# Predicted effects of CDR replacements in a nanobody against HypA

## The site on the target

The most distinctive feature of this site was a glutamate near the end of a target helix, approached by three residues of the binder's first loop, CDR1. The target was hydrogenase maturation factor HypA from Methanobrevibacter, a member of a family that helps supply nickel to hydrogenases. The binder was a nanobody. All structures were computed, and every change in binding was a prediction, not a measurement. Whether any of these designs binds is unknown.

Target sequence: MHSSTVVQSILNVALETAEEYDANKVTEINVEIGKLNWITTDKLKYIFSVLSKDTLAENAELIVNEADAKIKCYNCNYIGLIDNINKEIIPMVLCPKCGSHRVNVLKGYDLNIGNITIEK

Starting binder sequence: QVQLVETGGGLVQTGGSLRLSCKASGRLRLVRAMGWFRQAPGKERDFVAKINLRDGDTTYADSVKGRFTISRDNASNMVYLLMNNLKPEDTAVYYCAASYNSNSAVNLPFGYAYWGQGTQVTVSS

This is the structural model for those sequences.
Amino acid sequence: MHSSTVVQSILNVALETAEEYDANKVTEINVEIGKLNWITTDKLKYIFSVLSKDTLAENAELIVNEADAKIKCYNCNYIGLIDNINKEIIPMVLCPKCGSHRVNVLKGYDLNIGNITIEK
Amino acid sequence: QVQLVETGGGLVQTGGSLRLSCKASGRLRLVRAMGWFRQAPGKERDFVAKINLRDGDTTYADSVKGRFTISRDNASNMVYLLMNNLKPEDTAVYYCAASYNSNSAVNLPFGYAYWGQGTQVTVSS
């Protein structure tokens, strides 16, 4: 799925919210993105600035919070967070305790839309 | 909260003409563009034409330029696609779509938030 598709979905939700509440402007959109997601914060914000032009969400602040990834390791039974993820290189996810690639990713790929702030 | 209903499809001979209509209803305040797409069997949904609802600017796929005309009746919330000089390769289900923006993303299906159910156009040899 292309980054533009994801950002257009965020924009559509924000504008439908604005329409539902008869708002005249969207000022802020909160987004949570898992650290294993392939979309970087900078790319998300850039594409949003392009797609939101000439809409009620133009110049809205896109607040992006990165959520930690969580894994279960089947080699050493570790269950917990992983950090220090390079989104530009994603060969595999490894257990931080034993280095095994026998892991199940419990959280870390999702993108979620949070609060949307509007002006009436 | 936008509903789109297409009409005007049918069977036509090569070289013939058809006019498709799309009736828009519901919450239209933030809709900035409307467009037509088409999908032939086994293919992806392809851009045909769009109209910017604020300034009336139109954009066409290269394959239909000079043959198809998109237009709008503001009073009735109708968008039309006049298709002249039809060719067998124009055979497809035609979809009306509506978008919250009018930028270049709306030359692609992902740029549209609302879709009609489609109307079949068949162009015979």

Numbering is sequential along each chain. The glutamate is E19 of the target. In the starting design, binder R29 formed a salt bridge with it and hydrogen-bonded to the backbone of target A23, while R27 and L30 packed against it. L30 also covered target A18 and L56. From CDR3, Y100 packed on target N12, L15 and E16, F110 lay against S4, T5 and Q8, N101 hydrogen-bonded to Q8, N103 to the backbone of L51, and Y114 to E16. This design was the first incumbent.

## CDR1 and CDR3 against the helices

The predicted binding outcome for L30N + R32N + Y100V, with the incumbent as the point of comparison, was a loss. L30 and Y100 had both packed on the target helices, and R32 had only grazed target D54. The model settled on no reliable placement for the variant, so its new contacts could not be read. Polar asparagine was probably a poor substitute for leucine beside A18 and L56, though the three replacements were not separated. The incumbent stayed.

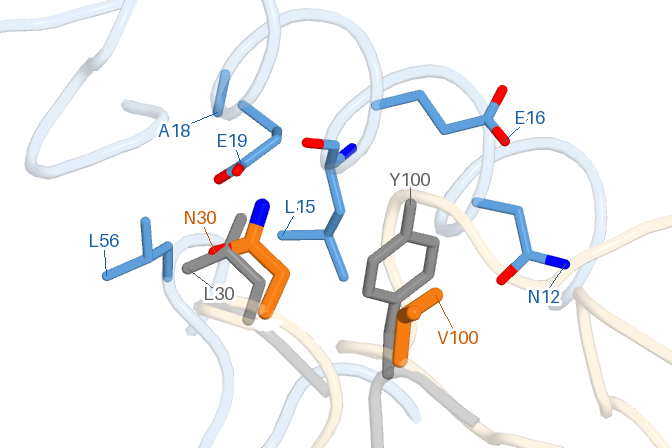
Close-up of Y100V and L30N, laid onto the earlier design's pose, with the old side chains in gray, the new ones in orange and target residues N12, L15, E16, A18, E19 and L56 in blue. Only one of the repeated predictions is pictured each time, with dashes for its possible hydrogen bonds; the text follows the consensus of the predictions, so the two can differ.

L108F, a single replacement in CDR3, greatly improved predicted affinity for the target. Neither the old leucine nor the new phenylalanine held a steady contact with HypA, so the interface does not explain the result. The larger aromatic ring may have acted within the binder, perhaps by steadying the loop. L108F was carried forward in the new incumbent.

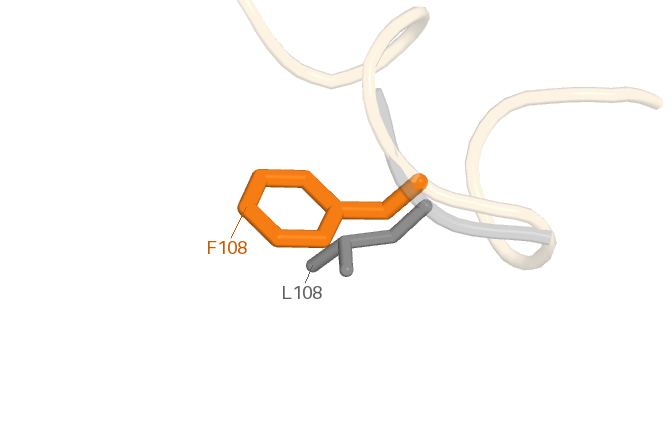
Close-up of L108F, with no target residue close enough to be drawn.

Model output for R29Y + R54D + A105G indicated strongly impaired binding. R29 had supplied the salt bridge to target E19 and the hydrogen bond to the A23 backbone. R54, in CDR2, had lightly touched target D54, and A105 had brushed Q8 and L51. No dependable pose emerged for the variant. Tyrosine carries no positive charge to pair with E19, a likely contributor, but the losses could not be assigned individually. The incumbent was kept.

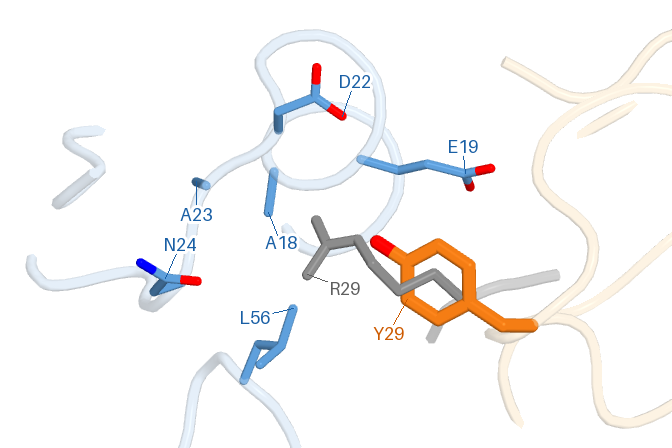
Close-up of R29Y near target residues A18, E19, D22, A23, N24 and L56.

Under R29I + R32Y + R54H, interaction with the target was expected to be strongly disfavoured. The same salt bridge was at stake, along with the slight touches of R32 and R54 on target D54. The variant's placement was again too uncertain to show what replaced them. Isoleucine, uncharged and nonpolar, could not have paired with E19, which may account for part of the loss. The incumbent did not change.

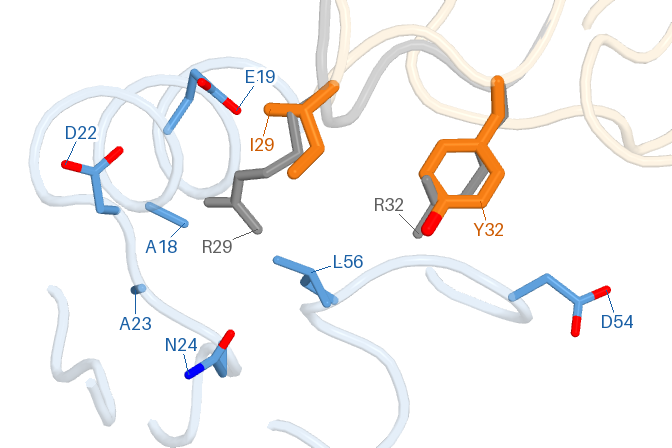
Close-up of R29I and R32Y, laid onto the earlier design's pose, near target residues A18, E19, D22, A23, N24, D54 and L56.

## The leucine patch and the L51 backbone

Applied to this binder, L30V + F108L + Y112W was predicted to be highly detrimental to binding. L30 had packed on target A18, E19 and L56, whereas F108 and Y112 had no steady contact with the target. The variant's pose was unreliable. Valine is smaller than leucine and may have filled the patch less well. F108L also undid the replacement carried forward earlier, so the cause remained shared. The variant was dropped.

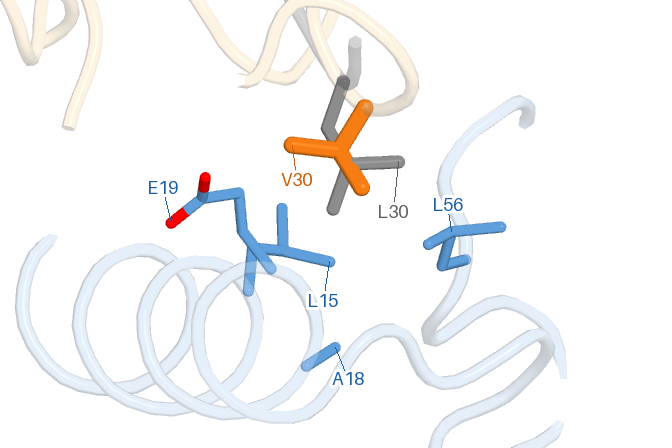
Close-up of L30V near target residues L15, A18, E19 and L56.

The predicted outcome for L30I + N103D + G111H, measured against the incumbent, was a large loss. N103 had hydrogen-bonded to the backbone of target L51, and G111 had only skimmed Q8. The model gave no trustworthy view of the new contacts. Isoleucine is as greasy as leucine, so if position 30 mattered here, side-chain shape was the likelier reason. The combination left that open, and the incumbent remained.

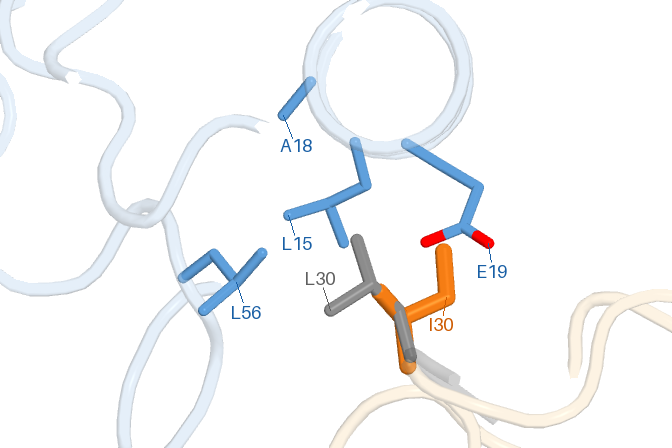
Close-up of L30I near target residues L15, A18, E19 and L56.

R27K + L30P + N101L greatly weakened predicted affinity for the target. In the incumbent, R27 packed on target E19 and hydrogen-bonded to its backbone, and N101 hydrogen-bonded to both the Q8 side chain and the L51 backbone. The variant's pose could not be trusted. A leucine side chain cannot form hydrogen bonds, so N101L probably gave up both of those links. How much K27 and P30 added was not resolved, and none of the three was retained.

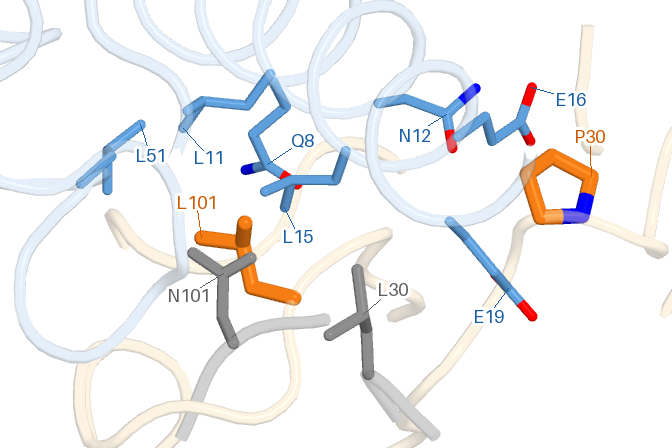
Close-up of N101L and L30P near target residues Q8, L11, N12, L15, E16, E19 and L51.

Model output for V31I + N101Q + G111L indicated improved binding, a plain gain. Q101 kept both hydrogen bonds, to target Q8 and to the L51 backbone. L111 packed on Q8, where glycine, having no side chain, had offered little; this added surface may have helped. Residue 31 had no steady contact before or after. Elsewhere, Q1 gained a hydrogen bond to the E16 backbone and Y114 packed on E16, while N103 lost its bond to the L51 backbone. No single replacement could be credited. All three were carried forward.

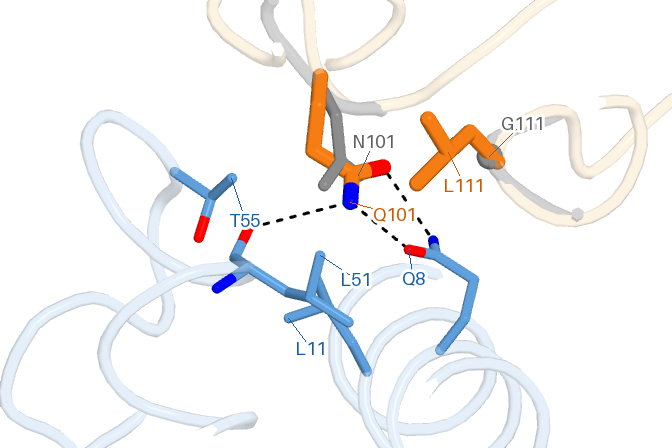
Close-up of N101Q and G111L near target residues Q8, L11, L51 and T55.

## Polar and aromatic positions facing the helices

Under R29N + Q101Y + N103D, interaction with the target was expected to be strongly disfavoured. R29 still held its salt bridge with target E19 in the incumbent, and Q101 its two hydrogen bonds; N103 had no steady contact at this stage. The variant had no reliable pose. Asparagine is neutral and could not replace the arginine's charge opposite E19, which probably hurt. The share due to Y101 or D103 was unclear. The incumbent stood.

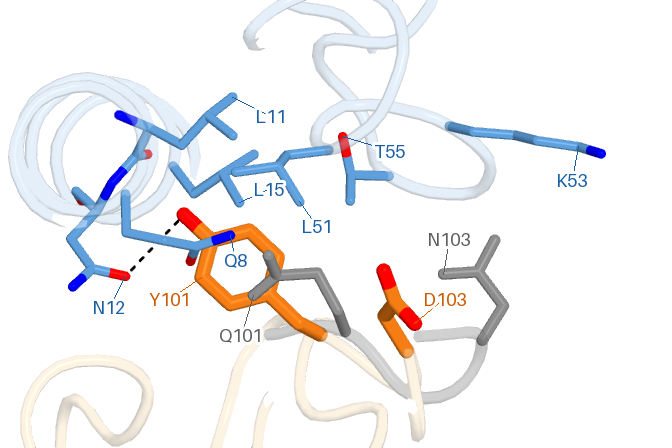
Close-up of Q101Y and N103D near target residues Q8, L11, N12, L15, L51, K53 and T55.

Applied to this binder, R32L + Y100F + F110M was predicted to be highly detrimental to binding. Y100 had packed on target N12, L15 and E16, and F110 on S4, T5 and Q8, with R32 barely reaching D54. No firm placement was obtained for the new side chains. Phenylalanine keeps tyrosine's ring but lacks its hydroxyl, whose polarity may have suited the surroundings of N12 and E16. M110 and L32 could equally have contributed. The incumbent was unchanged.

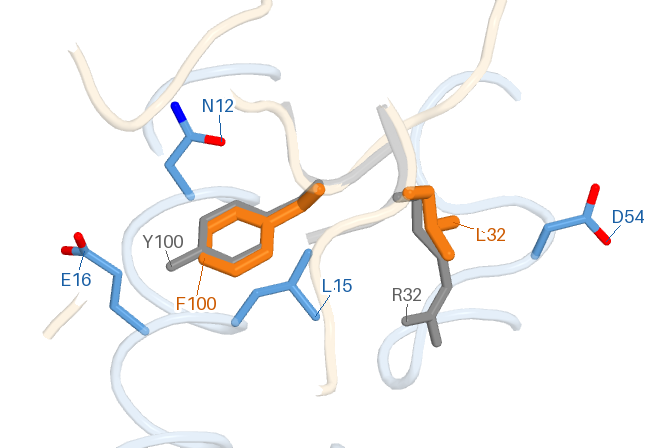
Close-up of Y100F and R32L near target residues N12, L15, E16 and D54.

The predicted outcome for R27H + A113L + Y114E, relative to the incumbent, was a large loss. Y114 had both hydrogen-bonded to and packed on target E16, R27 had engaged E19, and A113 had lightly touched N12. The resulting pose was too uncertain to interpret. Glutamate at position 114 would have placed a negative charge near another at E16, so repulsion was a plausible cause, though not an isolated one. None of these replacements was carried forward.

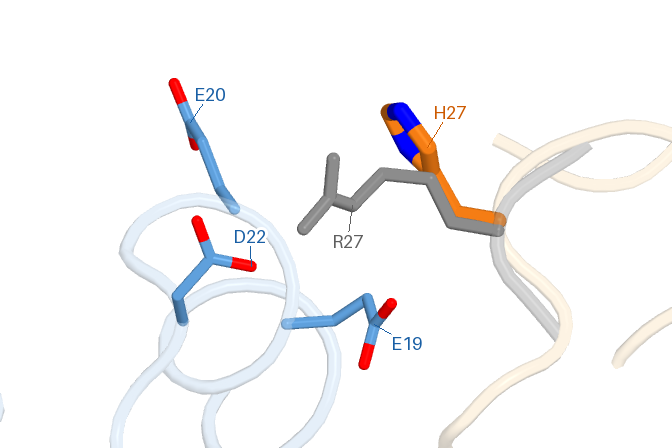
Close-up of R27H, laid onto the earlier design's pose, near target residues E19, E20 and D22.

L30F, tested alone, weakened predicted affinity for the target, a plain loss. Here the pose was clear. Leucine had packed on target E19 and L56; phenylalanine packed on those and on L15 and A18 as well. More contact therefore did not mean a better prediction. The bulkier ring may have fitted less comfortably, and Q1 lost its hydrogen bond to the E16 backbone. Leucine stayed in the incumbent.

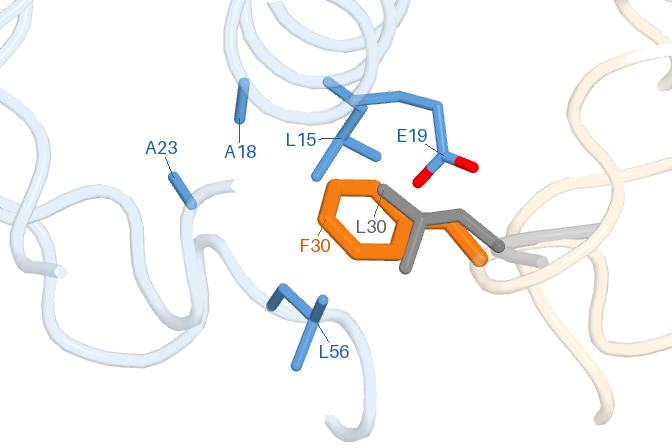
Close-up of L30F near target residues L15, A18, E19, A23 and L56.

## CDR1 beside the acidic edge and D54

Model output for R27G + R32Q + S102D indicated improved binding, again a plain gain. G27 only touched target E19, giving up the arginine's packing and hydrogen bond. Q32 hydrogen-bonded to the backbone of D54, where R32 had made slight contact; glutamine's polar, uncharged amide probably suited that backbone. D102, like S102, had no steady contact. R29 gained a hydrogen bond to the A18 backbone, L30 packed on A18, and N103 regained the L51 backbone. Q1 lost its bond to the E16 backbone, and Y114 its packing on E16. The three replacements, credited only jointly, entered the incumbent.

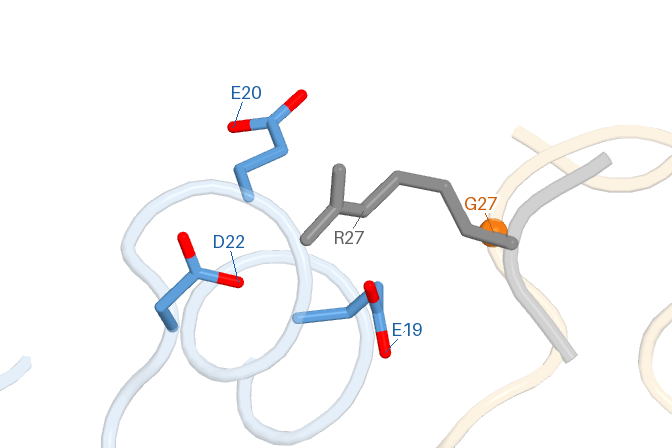
Close-up of R27G near target residues E19, E20 and D22.

Under G27R + L30A + Y112W, interaction with the target was expected to be strongly disfavoured, even though R27 recovered rich contacts: a salt bridge with target D22, packing on E19 and E20, and a hydrogen bond to the E19 backbone. A30 packed only on E19, to which its own backbone also hydrogen-bonded, and lost L15, A18 and L56. Alanine was probably too small to cover that patch. R29 lost its bond to the A18 backbone and N103 its bond to the L51 backbone. W112 had no steady contact. The incumbent was retained.

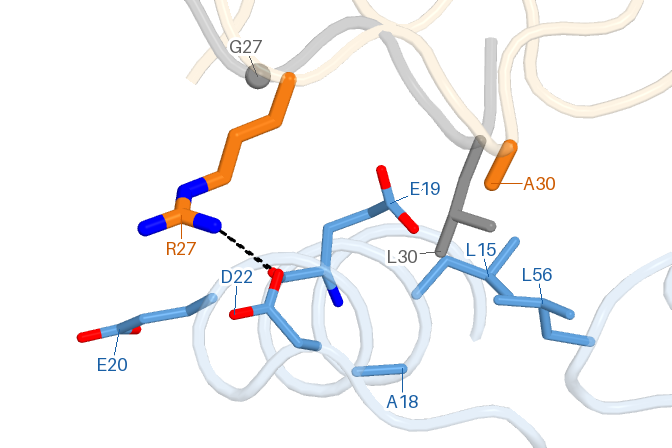
Close-up of L30A and G27R near target residues L15, A18, E19, E20, D22 and L56.

Applied to this binder, L30V + I31L + N103G was predicted to be detrimental to binding, a plain loss. N103 had hydrogen-bonded to the backbones of target L51 and K53; glycine, with no side chain, could not, a probable contributor. V30 still packed on L15, E19 and L56 and gained a backbone hydrogen bond to E19, but it lost A18. The salt bridge between R29 and E19 also disappeared. Residue 31 had no steady contact in either form. The incumbent held.

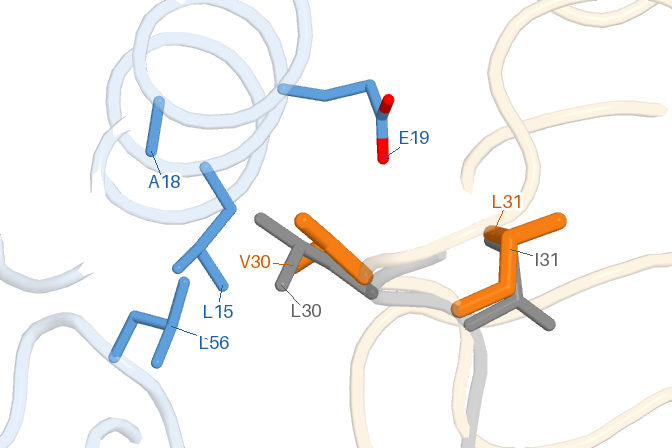
Close-up of L30V and I31L near target residues L15, A18, E19 and L56.

The predicted outcome for Q32M + Y100F + Y114N, against the incumbent, was a large loss. Q32 had hydrogen-bonded to the D54 backbone, Y100 had packed on target N12, L15 and E16, and Y114 had hydrogen-bonded to E16. The variant's own contacts could not be established. Methionine is a poor hydrogen-bonding partner compared with glutamine, which may explain part of the result. The incumbent was not replaced.

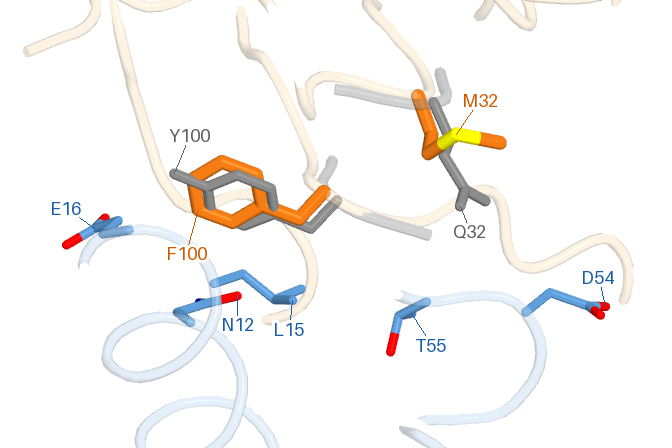
Close-up of Y100F and Q32M near target residues N12, L15, E16, D54 and T55.

## The assembled interface

The best design overall was therefore the incumbent carrying L108F, V31I, N101Q, G111L, R27G, R32Q and S102D. It was predicted to bind far better than the starting design, with a confidently modelled interface.

Final binder sequence: QVQLVETGGGLVQTGGSLRLSCKASGGLRLIQAMGWFRQAPGKERDFVAKINLRDGDTTYADSVKGRFTISRDNASNMVYLLMNNLKPEDTAVYYCAASYQDNSAVNFPFLYAYWGQGTQVTVSS

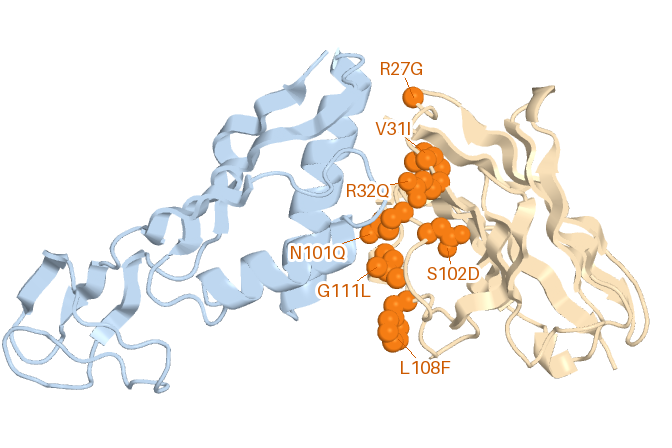
The whole final complex, with the target in pale blue, the binder in pale orange and the side chains that differ from the start as orange spheres.

## What this target wants from a binder

The predictions favored a long, positively charged side chain opposite target E19. R29 filled that role, and tyrosine, isoleucine and asparagine there all appeared in strongly losing combinations. Beside it, the patch formed by L15, A18, E19 and L56 favored leucine at position 30. Phenylalanine lost on its own; asparagine, valine, isoleucine, proline and alanine lost only in company, so their individual costs are uncertain.

Along the helix, tyrosines were favored at positions 100 and 114, near N12, L15 and E16, and an aromatic residue at 110, over S4, T5 and Q8. The evidence for all three came from combinations. Polar side chains were favored near the L51 and D54 backbones: glutamine at 101 and 32, and asparagine at 103.

The predictions counselled against negative charge facing E16, and against trading hydrogen-bonding side chains for greasy ones at 101 and 32. They also cautioned against judging by contact alone. Arginine at position 27 touched more of the target than glycine, yet glycine belonged to the better design, and L108F gave a large predicted gain without steadily touching the target at all.